# Side-chain changes in an antibody Fv modelled against the uS3 KH domain

The target is the type-2 KH domain of uS3, a protein of the small ribosomal subunit, from Rickettsia bellii. The site spans a helical surface, a loop within it and the neighboring β-strands.

Target sequence: IRELVNKSFTQAQVSRILIERPSNKSIIININAKKPNIIIGKNGSEIDKLKKAIEKMTSLSEVYINIHEVR

Starting antibody Fv: VH: EVQLVESGGGLVKPGGSLRLSCAASGFTFSIRDMHWVRQTPEKRLEWVATINPSGSETYFPDSVKGRFTISRDNAKNSLYLQMNSLRAEDTAVYYCARGGPGLIDNYYFYLDVWGQGTTVTVSS VL: DIVMTQTPLSLSVTPGQPASISCKSSQRLLNDYGVNLLNWYLQKPGQSPQLLIYYASNRDSGVPDRFSGSGSGTDFTLKISRVEAEDVGVYYCMQTIQLPATFGGGTKVEIK

Computed backbone of the complex, before any changes:
């Protein structure tokens, strides 16, 4: 997961990735980035692609991605 | 299998109070924003309340602010709406709704699962 | 408050034909991150609302690809490429760019 985010969004200037498992079927990916619009994409298109890629990679039913803007 | 089931609706006189409950199942309740939306007899939809996962942040429109309180019990997978000082214009079907994943802040939301609704009638 | 205006108020469609619903907002719905905070819901007769489209153009899981959302800023459109009997109901748009979140007045779609 960390490799996928860093590889896909190098221009977003990601500074931290924190991964949490609130349950055996859910995962939270917390991403700190200086340019969150690059991870989000037009109408959220890029964050949806990332969510789907992680769902496929992990086979988890509940994937959540939180973006935290850093200056 | 994701379900939201509201309860607690009924007939109440103006000035009265009512507490609505929403039982959630089939998903990790503790990490989702939750909302109440009502539908008036004229079929207009109105947003009523939002609460974040921890319960630390709540939001209301001016029409209900100060009269309604939203709360949650993550151990019981339950959402509540306490309605005080009810008025005739509060008559509606009240829906419990689950927020989609947020982006950066909590009030940019969409409502991806809705309950069946519970009817509140405020009449003399 | 942001006013959401839907047109037409009702629409009668021959099965298999396309349908188009307009939603116009009194203020821009595009945020600083490039997201249009406009969502579409369908309420079928006797049912609660269900999500169709979020962030203007993204179909919710399980929503058929005959539904598509488009538009930006203040003008948004929901299209149904081939209307089916199960598509009957009232369609609502909703903005969440600012509180209070507000809905359009609804567009009733029926089969003629």
């Amino acid at each position: 997961i960390r490799e996928l985010v860093n590889k896909s969004f190098t221009q977003a200037q990601v500074s931290r990735i924190l991964i949490e498992r609130p349950s055996n079927k859910s995962i939270i990916i917390n991403i700190n980035a200086k340019k969150p619009n690059i991870i989000i994409g037009k109408n959220g298109s890029e964050i949806d692609k990332l969510k789907k890629a992680i769902e496929k990679m992990t086979s988890l039913s509940e994937v959540y991605i939180n973006i935290h803007e850093v200056r | 299998e994701v379900q939201l089931v509201e309860s607690g609706g009924g007939l109440v006189k103006p000035g009265g109070s009512l507490r609505l409950s929403c039982a959630a199942s089939g998903f990790t309740f503790s990490i989702r924003d939750m909302h109440w939306v009502r539908q008036t007899p004229e079929k207009r939809l109105e947003w009523v309340a939002t609460i974040n996962p921890s319960g630390s942040e709540t939001y209301f429109p001016d029409s209900v602010k100060g009269r309604f309180t939203i709360s949650r019990d993550n151990a019981k997978n339950s959402l509540y709406l306490q309605m005080n000082s009810l008025r005739a214009e509060d008559t509606a079907v009240y829906y419990c709704a689950r927020g989609g994943p947020g982006l950066i802040d909590n009030y940019y939301f969409y409502l991806d699962v809705w309950g069946q609704g519970t009817t509140v009638t405020v009449s003399s | 408050d942001i006013v959401m205006t839907q047109t037409p108020l009702s629409l009668s469609v021959t099965p298999g034909q396309p349908a188009s619903i307009s939603c116009k907002s009194s203020q821009r719905l595009l945020n600083d991150y490039g997201v249009n905070l406009l969502n579409w819901y369908l309420q079928k007769p006797g049912q609660s609302p269900q999500l169709l489209i979020y962030y203007a153009s993204n179909r919710d899981s399980g929503v058929p690809d005959r539904f598509s959302g488009s538009g930006s800023g203040t003008d948004f459109t929901l299209k149904i490429s081939r209307v089916e009997a199960e598509d009957v109901g009232v369609y609502y748009c909703m903005q969440t760019i600012q509180l209070p979140a507000t809905f359009g007045g609804g567009t009733k779609v029926e089969i003629k």

Heavy- and light-chain residues carry the prefixes H: and L:, and target residues have none. Numbering is sequential along each chain rather than following an antibody scheme. Every statement about binding rests on scoring the interfaces of predicted structures, so neither structures nor outcomes are measured. Each variant is made from, and compared with, the best design so far, called the reference.

## CDR-L1 and CDR-H1

Variant 1 changes L:tyrosine 33 to valine. The tyrosine lies against Pro36, Asn37 and Ile40 and hydrogen-bonds to Glu69. Predicted affinity falls. Valine keeps Asn37 and Ile40 but reaches neither Pro36 nor Glu69, and H:Ile104 also loses its packing. A short side chain without a hydroxyl probably cannot bridge helix and strand.

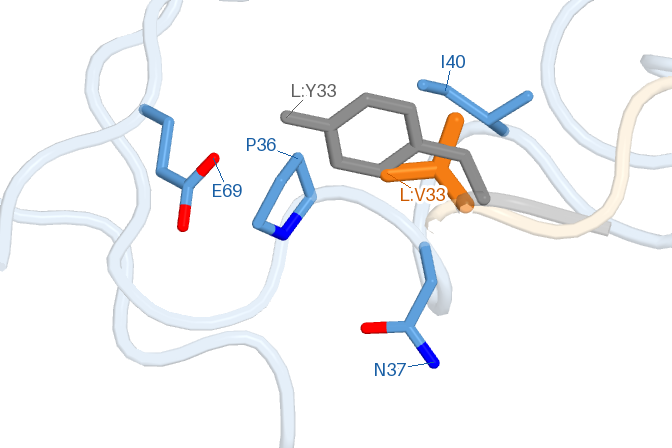
L:tyrosine 33 (gray) to valine (orange), with target residues Pro36, Asn37, Ile40 and Glu69 in blue. Only one of the repeated predictions is pictured each time, with dashes for its possible hydrogen bonds; the discussion ignores those that don't recur across predictions.

Variant 2 combines H:arginine 32 to aspartate with L:valine 35 to isoleucine. The arginine rests on Tyr64 and hydrogen-bonds to it, while the valine touches Asn43. The pair is predicted to bind far more weakly. No reliable pose emerges, so contacts cannot explain the loss, although a short acid is an unlikely substitute for a long cation beside an aromatic ring.

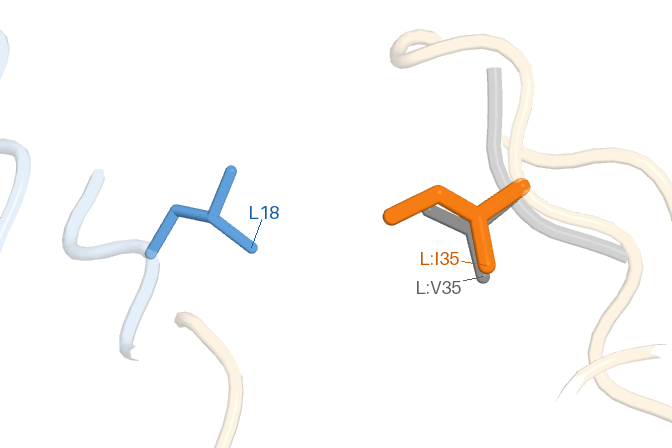
L:valine 35 to isoleucine near Leu18, with the reference overlaid on the variant's pose.

Variant 3 changes H:aspartate 33, which has no steady target contact, to tyrosine, and L:tyrosine 33, the partner of Glu69, to phenylalanine. Predicted affinity is slightly lower. Phenylalanine preserves the helix packing and touches Glu69 without a hydrogen bond. Elsewhere, H:Thr28 loses its bond to Ser23 and H:Ile104 its packing. The ring seems to do much of the tyrosine's work, though the two changes are not separated.

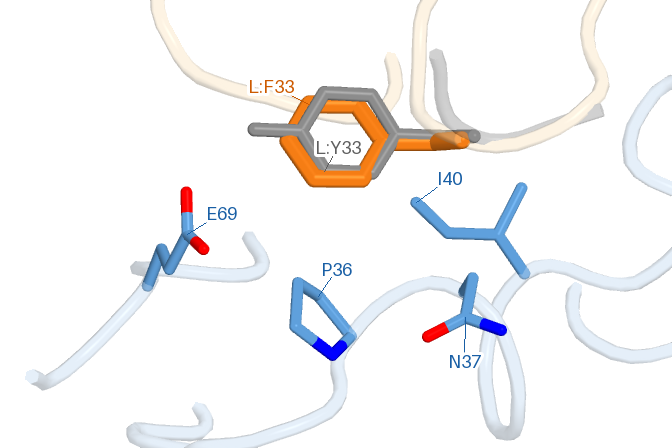
L:tyrosine 33 to phenylalanine, with Pro36, Asn37, Ile40 and Glu69.

## CDR-H3 between helix and strand

Variant 4 changes H:arginine 32, on Tyr64, to asparagine and H:leucine 103 to isoleucine. The leucine sits against Ile40 and Ile47, its backbone paired with that of Ile67. The calculation strongly disfavors this variant. The Fv cannot be placed with confidence, leaving open whether the shorter side chain at H:32 or the β-branch at H:103 matters more.

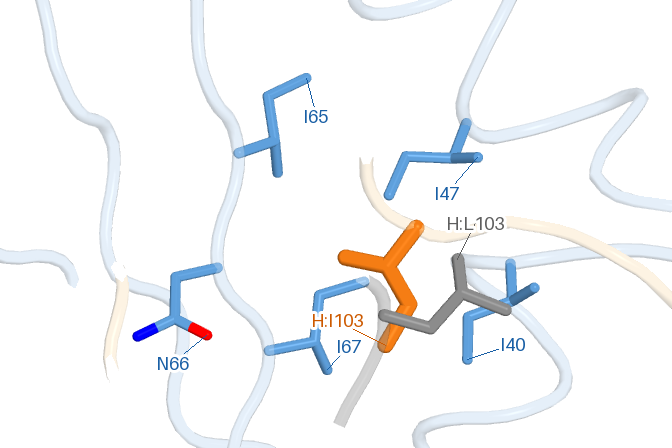
H:leucine 103 to isoleucine, with Ile40, Ile47, Ile65, Asn66 and Ile67.

Variant 5 changes H:isoleucine 104, which touches Pro36 and Ile67, to leucine, and L:glycine 34, whose backbone bonds to that of Asn43, to tryptophan. Predicted affinity is essentially unchanged. The new leucine retains only Ile67, H:Leu103 leaves Ile47, and L:Tyr33 gains packing against Glu69. Tryptophan keeps the backbone bond but adds no contact, suggesting that its bulk goes unused.

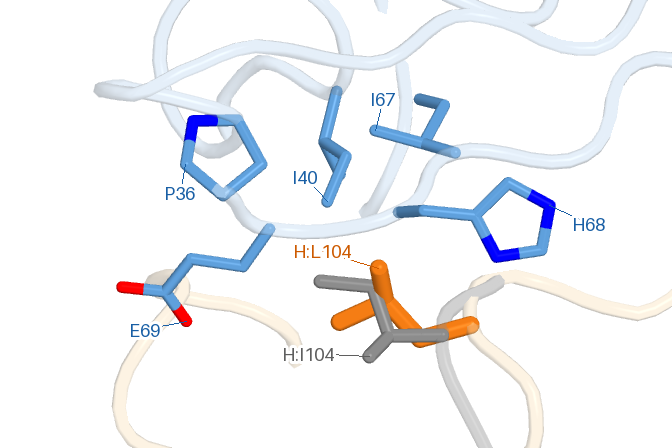
H:isoleucine 104 to leucine, with Pro36, Ile40, Ile67, His68 and Glu69.

Variant 6 changes only H:leucine 103, the neighbor of Ile40 and Ile47, to methionine. Predicted affinity rises, and this variant becomes the reference. Methionine keeps both contacts and the backbone bond to Ile67, and also reaches Gly44. Its flexible, unbranched chain plausibly fills space left open beside that glycine.

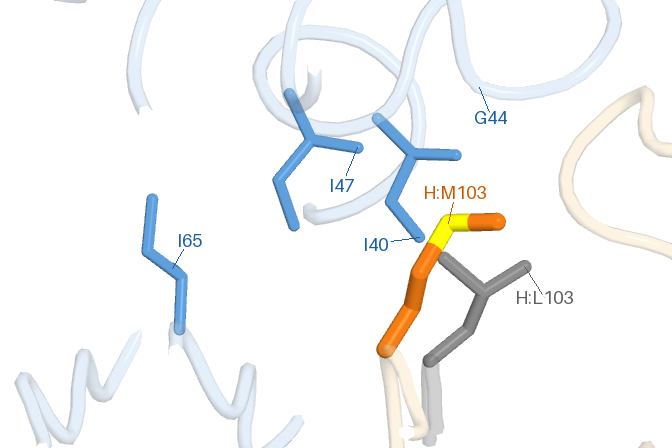
H:leucine 103 to methionine, with Ile40, Gly44, Ile47 and Ile65.

## Tyr64 and the Asn43 loop

Variant 7 changes H:arginine 32 to lysine and L:valine 35 to isoleucine, at the contacts with Tyr64 and Asn43, respectively. It is predicted to bind much worse. Lysine still lies on Tyr64 but makes no hydrogen bond, and isoleucine touches Ile40 in place of Asn43. A salt bridge appears between H:Glu1 and Lys25 without rescuing the design. Positive charge alone may not replace arginine's flat guanidinium group.

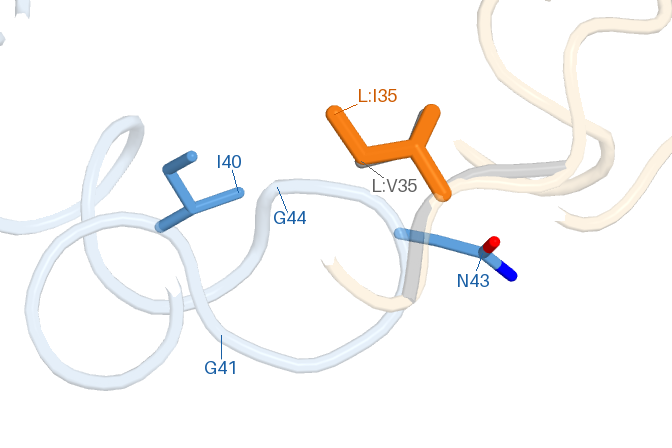
L:valine 35 to isoleucine, with Ile40, Gly41, Asn43 and Gly44.

Variant 8 pairs H:arginine 32 to tryptophan with L:tyrosine 55 to serine. The original side chains lean on Tyr64 and Asn43, respectively. Predicted affinity falls sharply. With no dependable pose to inspect, disruption at either site, or both, is only a possible explanation.

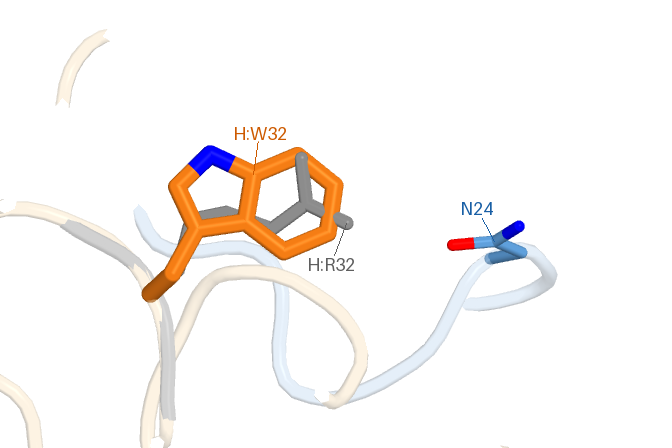
H:arginine 32 to tryptophan near Asn24, with the reference overlaid on the variant's pose.

## The Ile67 strand and its surroundings

Variant 9 changes H:methionine 103 to threonine and H:isoleucine 104 to tyrosine. The methionine covers Ile40, Gly44 and Ile47, and the isoleucine touches Ile67. Predicted affinity is lower. Threonine keeps the backbone bond to Ile67 and hydrogen-bonds to Asn66, while tyrosine settles on Ile40. The new polar bonds apparently do not repay the lost nonpolar packing.

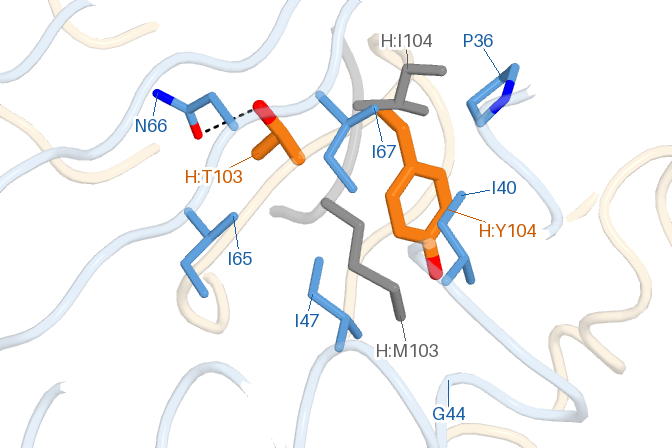
H:methionine 103 to threonine and H:isoleucine 104 to tyrosine, with Ile40, Gly44, Ile47, Asn66 and Ile67.

Variant 10 alters the same contacts, changing both H:methionine 103 and H:isoleucine 104 to tyrosine. It is predicted to bind more weakly. H:Tyr103 holds Ile40 and the backbone bond but misses Gly44 and Ile47, while H:Tyr104 meets Ile67 and His68. A rigid ring may follow this surface less closely than methionine does.

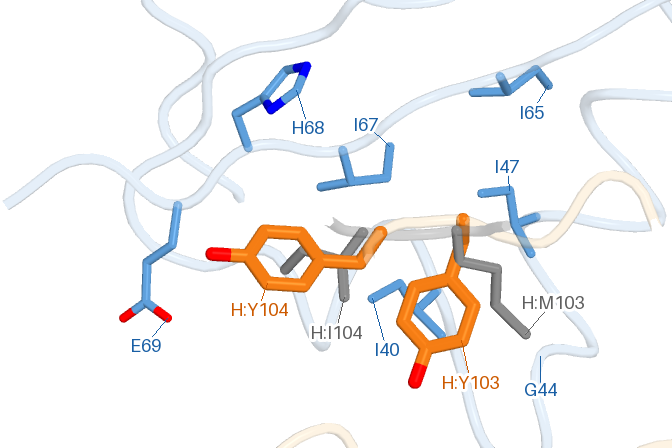
H:methionine 103 and H:isoleucine 104 to tyrosine, with Ile40, Gly44, Ile47, Ile67 and His68.

Variant 11 changes H:arginine 32, the partner of Tyr64, to asparagine, and L:tyrosine 33, which contacts Pro36, Ile40 and Glu69, to phenylalanine. The calculation heavily disfavors the pair and yields no trustworthy pose. Since the variant that first carried this phenylalanine loses little, removal of the arginine is the likelier cause.

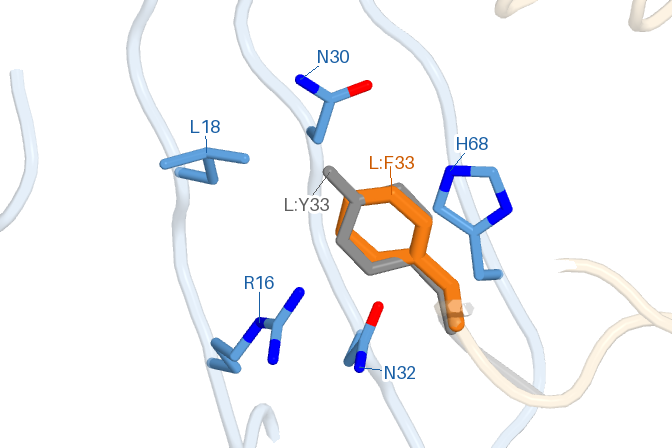
L:tyrosine 33 to phenylalanine near Arg16, Leu18, Asn30, Asn32 and His68, with the reference overlaid on the variant's pose.

Variant 12 changes H:methionine 103, spanning Ile40, Gly44 and Ile47, to glycine, and H:aspartate 105, hydrogen-bonded to His68, to asparagine. Predicted affinity is far lower. The pose is too uncertain to assign contacts, but glycine removes a packing side chain and may loosen the loop.

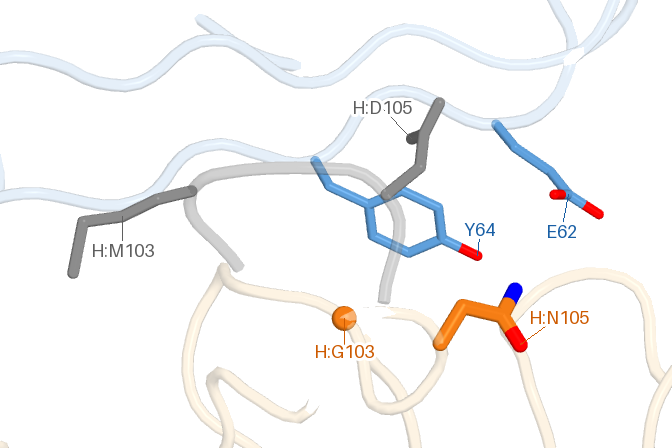
H:methionine 103 to glycine and H:aspartate 105 to asparagine near Glu62 and Tyr64, with the reference overlaid on the variant's pose.

## Heavy-chain loops along the sheet

Variant 13 changes H:threonine 28 to serine and H:glycine 102 to phenylalanine. The threonine hydrogen-bonds to Ser23 and Glu62, whereas the glycine only grazes Ile65 and Asn66. The variant is predicted to bind slightly more tightly, and both changes enter the reference.

Serine keeps only the Glu62 bonds. Phenylalanine nestles against Ile47, Asp48, Lys51 and Ile65, and the backbones of H:Pro101 and H:Met103 now pair with that of Ile65. However, H:Met103 leaves Ile40 and Ile47, and H:Arg32 loses its hydrogen bond to Tyr64. This exchange may explain why the gain is small.

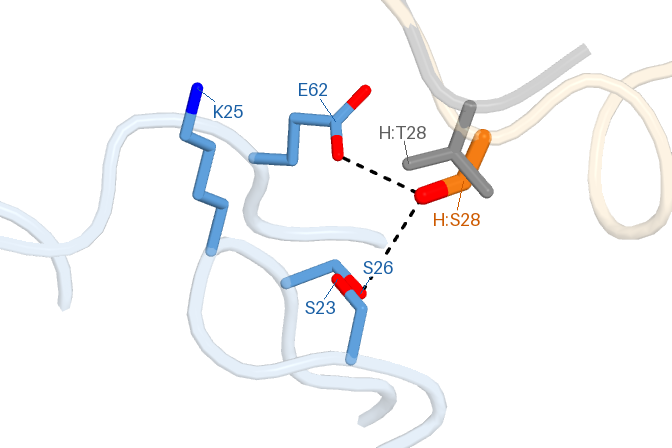
H:threonine 28 to serine, with Ser23, Lys25, Ser26 and Glu62.

Variant 14 changes H:serine 28, bonded to Glu62, back to threonine, and L:valine 35, beside Asn43, to isoleucine. Predicted affinity holds about level. Threonine keeps the Glu62 bonds, isoleucine touches both Ile40 and Asn43, and H:Arg32 regains its hydrogen bond, while H:Asp105 loses its bond to Ile67. By inference, H:Phe102 is the likelier source of the gain in variant 13, and the arginine changes of the losses in variants 2 and 7.

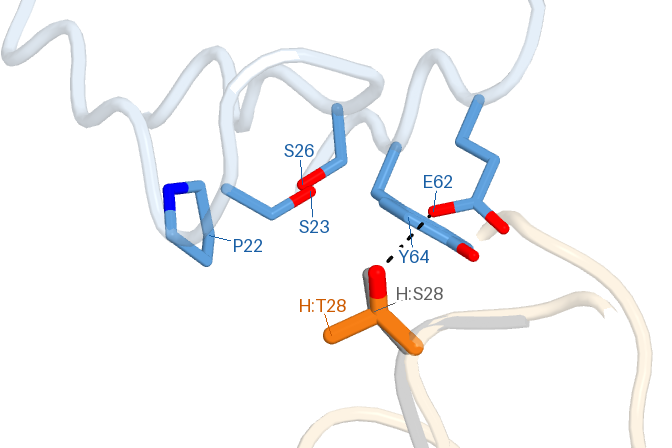
H:serine 28 to threonine, with Pro22, Ser23, Ser26, Glu62 and Tyr64.

Variant 15 changes H:aspartate 105 to asparagine. In this reference, the aspartate bonds to the backbones of Ile67 and Glu69 and lies against His68 and the like-charged Glu69. The calculation shows no clear preference. Asparagine makes no lasting contact, so relief of repulsion and a restored bond from H:Arg32 to Tyr64 may offset the lost interactions. This points toward glycine as the main problem in variant 12, albeit in a different background.

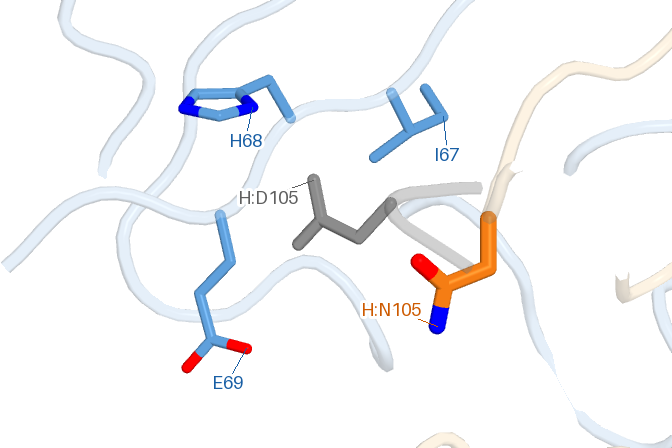
H:aspartate 105 to asparagine, with Ile67, His68 and Glu69.

Variant 16 changes H:isoleucine 31, which rests on Pro22 and Ile28, to leucine, and H:aspartate 33, which just brushes Tyr64, to tyrosine. It is predicted to bind better and becomes the reference. Leucine keeps Pro22 and trades Ile28 for Tyr64, while the tyrosine has no steady target contact. Hydrogen bonds return from H:Arg32 to Tyr64 and from L:Ser57 to Asn43, although H:Asp105 and L:Tyr54 lose packing. CDR-H1 may sit better around Tyr64, but neither change can be credited alone.

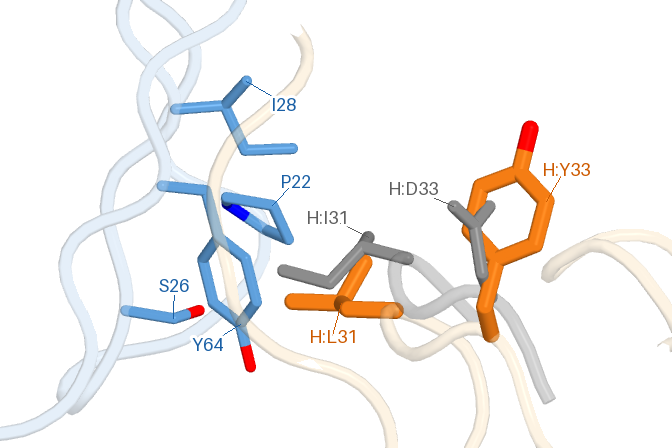
H:isoleucine 31 to leucine and H:aspartate 33 to tyrosine, with Pro22, Ser26, Ile28 and Tyr64.

## The whole interface

Variant 16 is the best design overall. It differs from the start by H:Ser28, H:Leu31, H:Tyr33, H:Phe102 and H:Met103, has a confidently modelled interface and is predicted to bind far more tightly.

Final design: VH: EVQLVESGGGLVKPGGSLRLSCAASGFSFSLRYMHWVRQTPEKRLEWVATINPSGSETYFPDSVKGRFTISRDNAKNSLYLQMNSLRAEDTAVYYCARGGPFMIDNYYFYLDVWGQGTTVTVSS VL: DIVMTQTPLSLSVTPGQPASISCKSSQRLLNDYGVNLLNWYLQKPGQSPQLLIYYASNRDSGVPDRFSGSGSGTDFTLKISRVEAEDVGVYYCMQTIQLPATFGGGTKVEIK

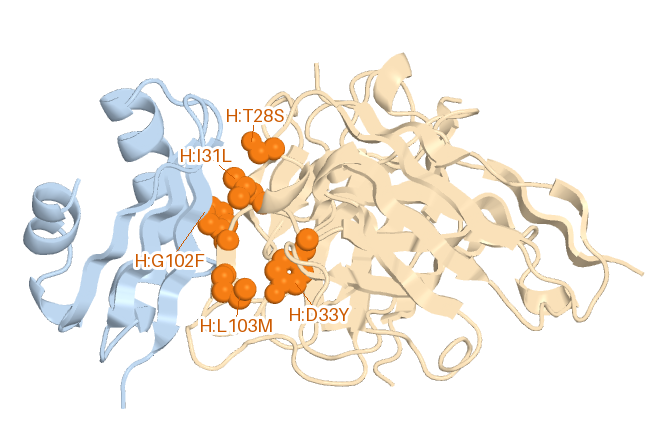
The final complex, with the target pale blue, the Fv pale orange and side chains that differ from the start as orange spheres.

The predictions favor a CDR-H3 that pairs its backbone with Ile65 and Ile67 and supplies sizeable nonpolar side chains: phenylalanine at H:102 against Ile47, Lys51 and Ile65, and flexible methionine at H:103, which ends up against Asn66. In CDR-H1 they favor arginine at H:32 on Tyr64, leucine at H:31 together with tyrosine at H:33, and a small hydroxyl residue at H:28 for Glu62. The favored light chain keeps L:Tyr33 across Pro36, Ile40 and Glu69, L:Tyr54 bonded to Asp48, and polar L:Asn36, L:Ser57 and L:Asn58 around Asn43. Positions L:34, L:35 and H:105 appear more tolerant.

The calculations argue against shrinking L:Tyr33 and against the tested combinations with glycine, threonine or tyrosine at H:103. Most consistently, they disfavor replacing H:Arg32: every such variant has far lower predicted affinity, although each also carries a second change.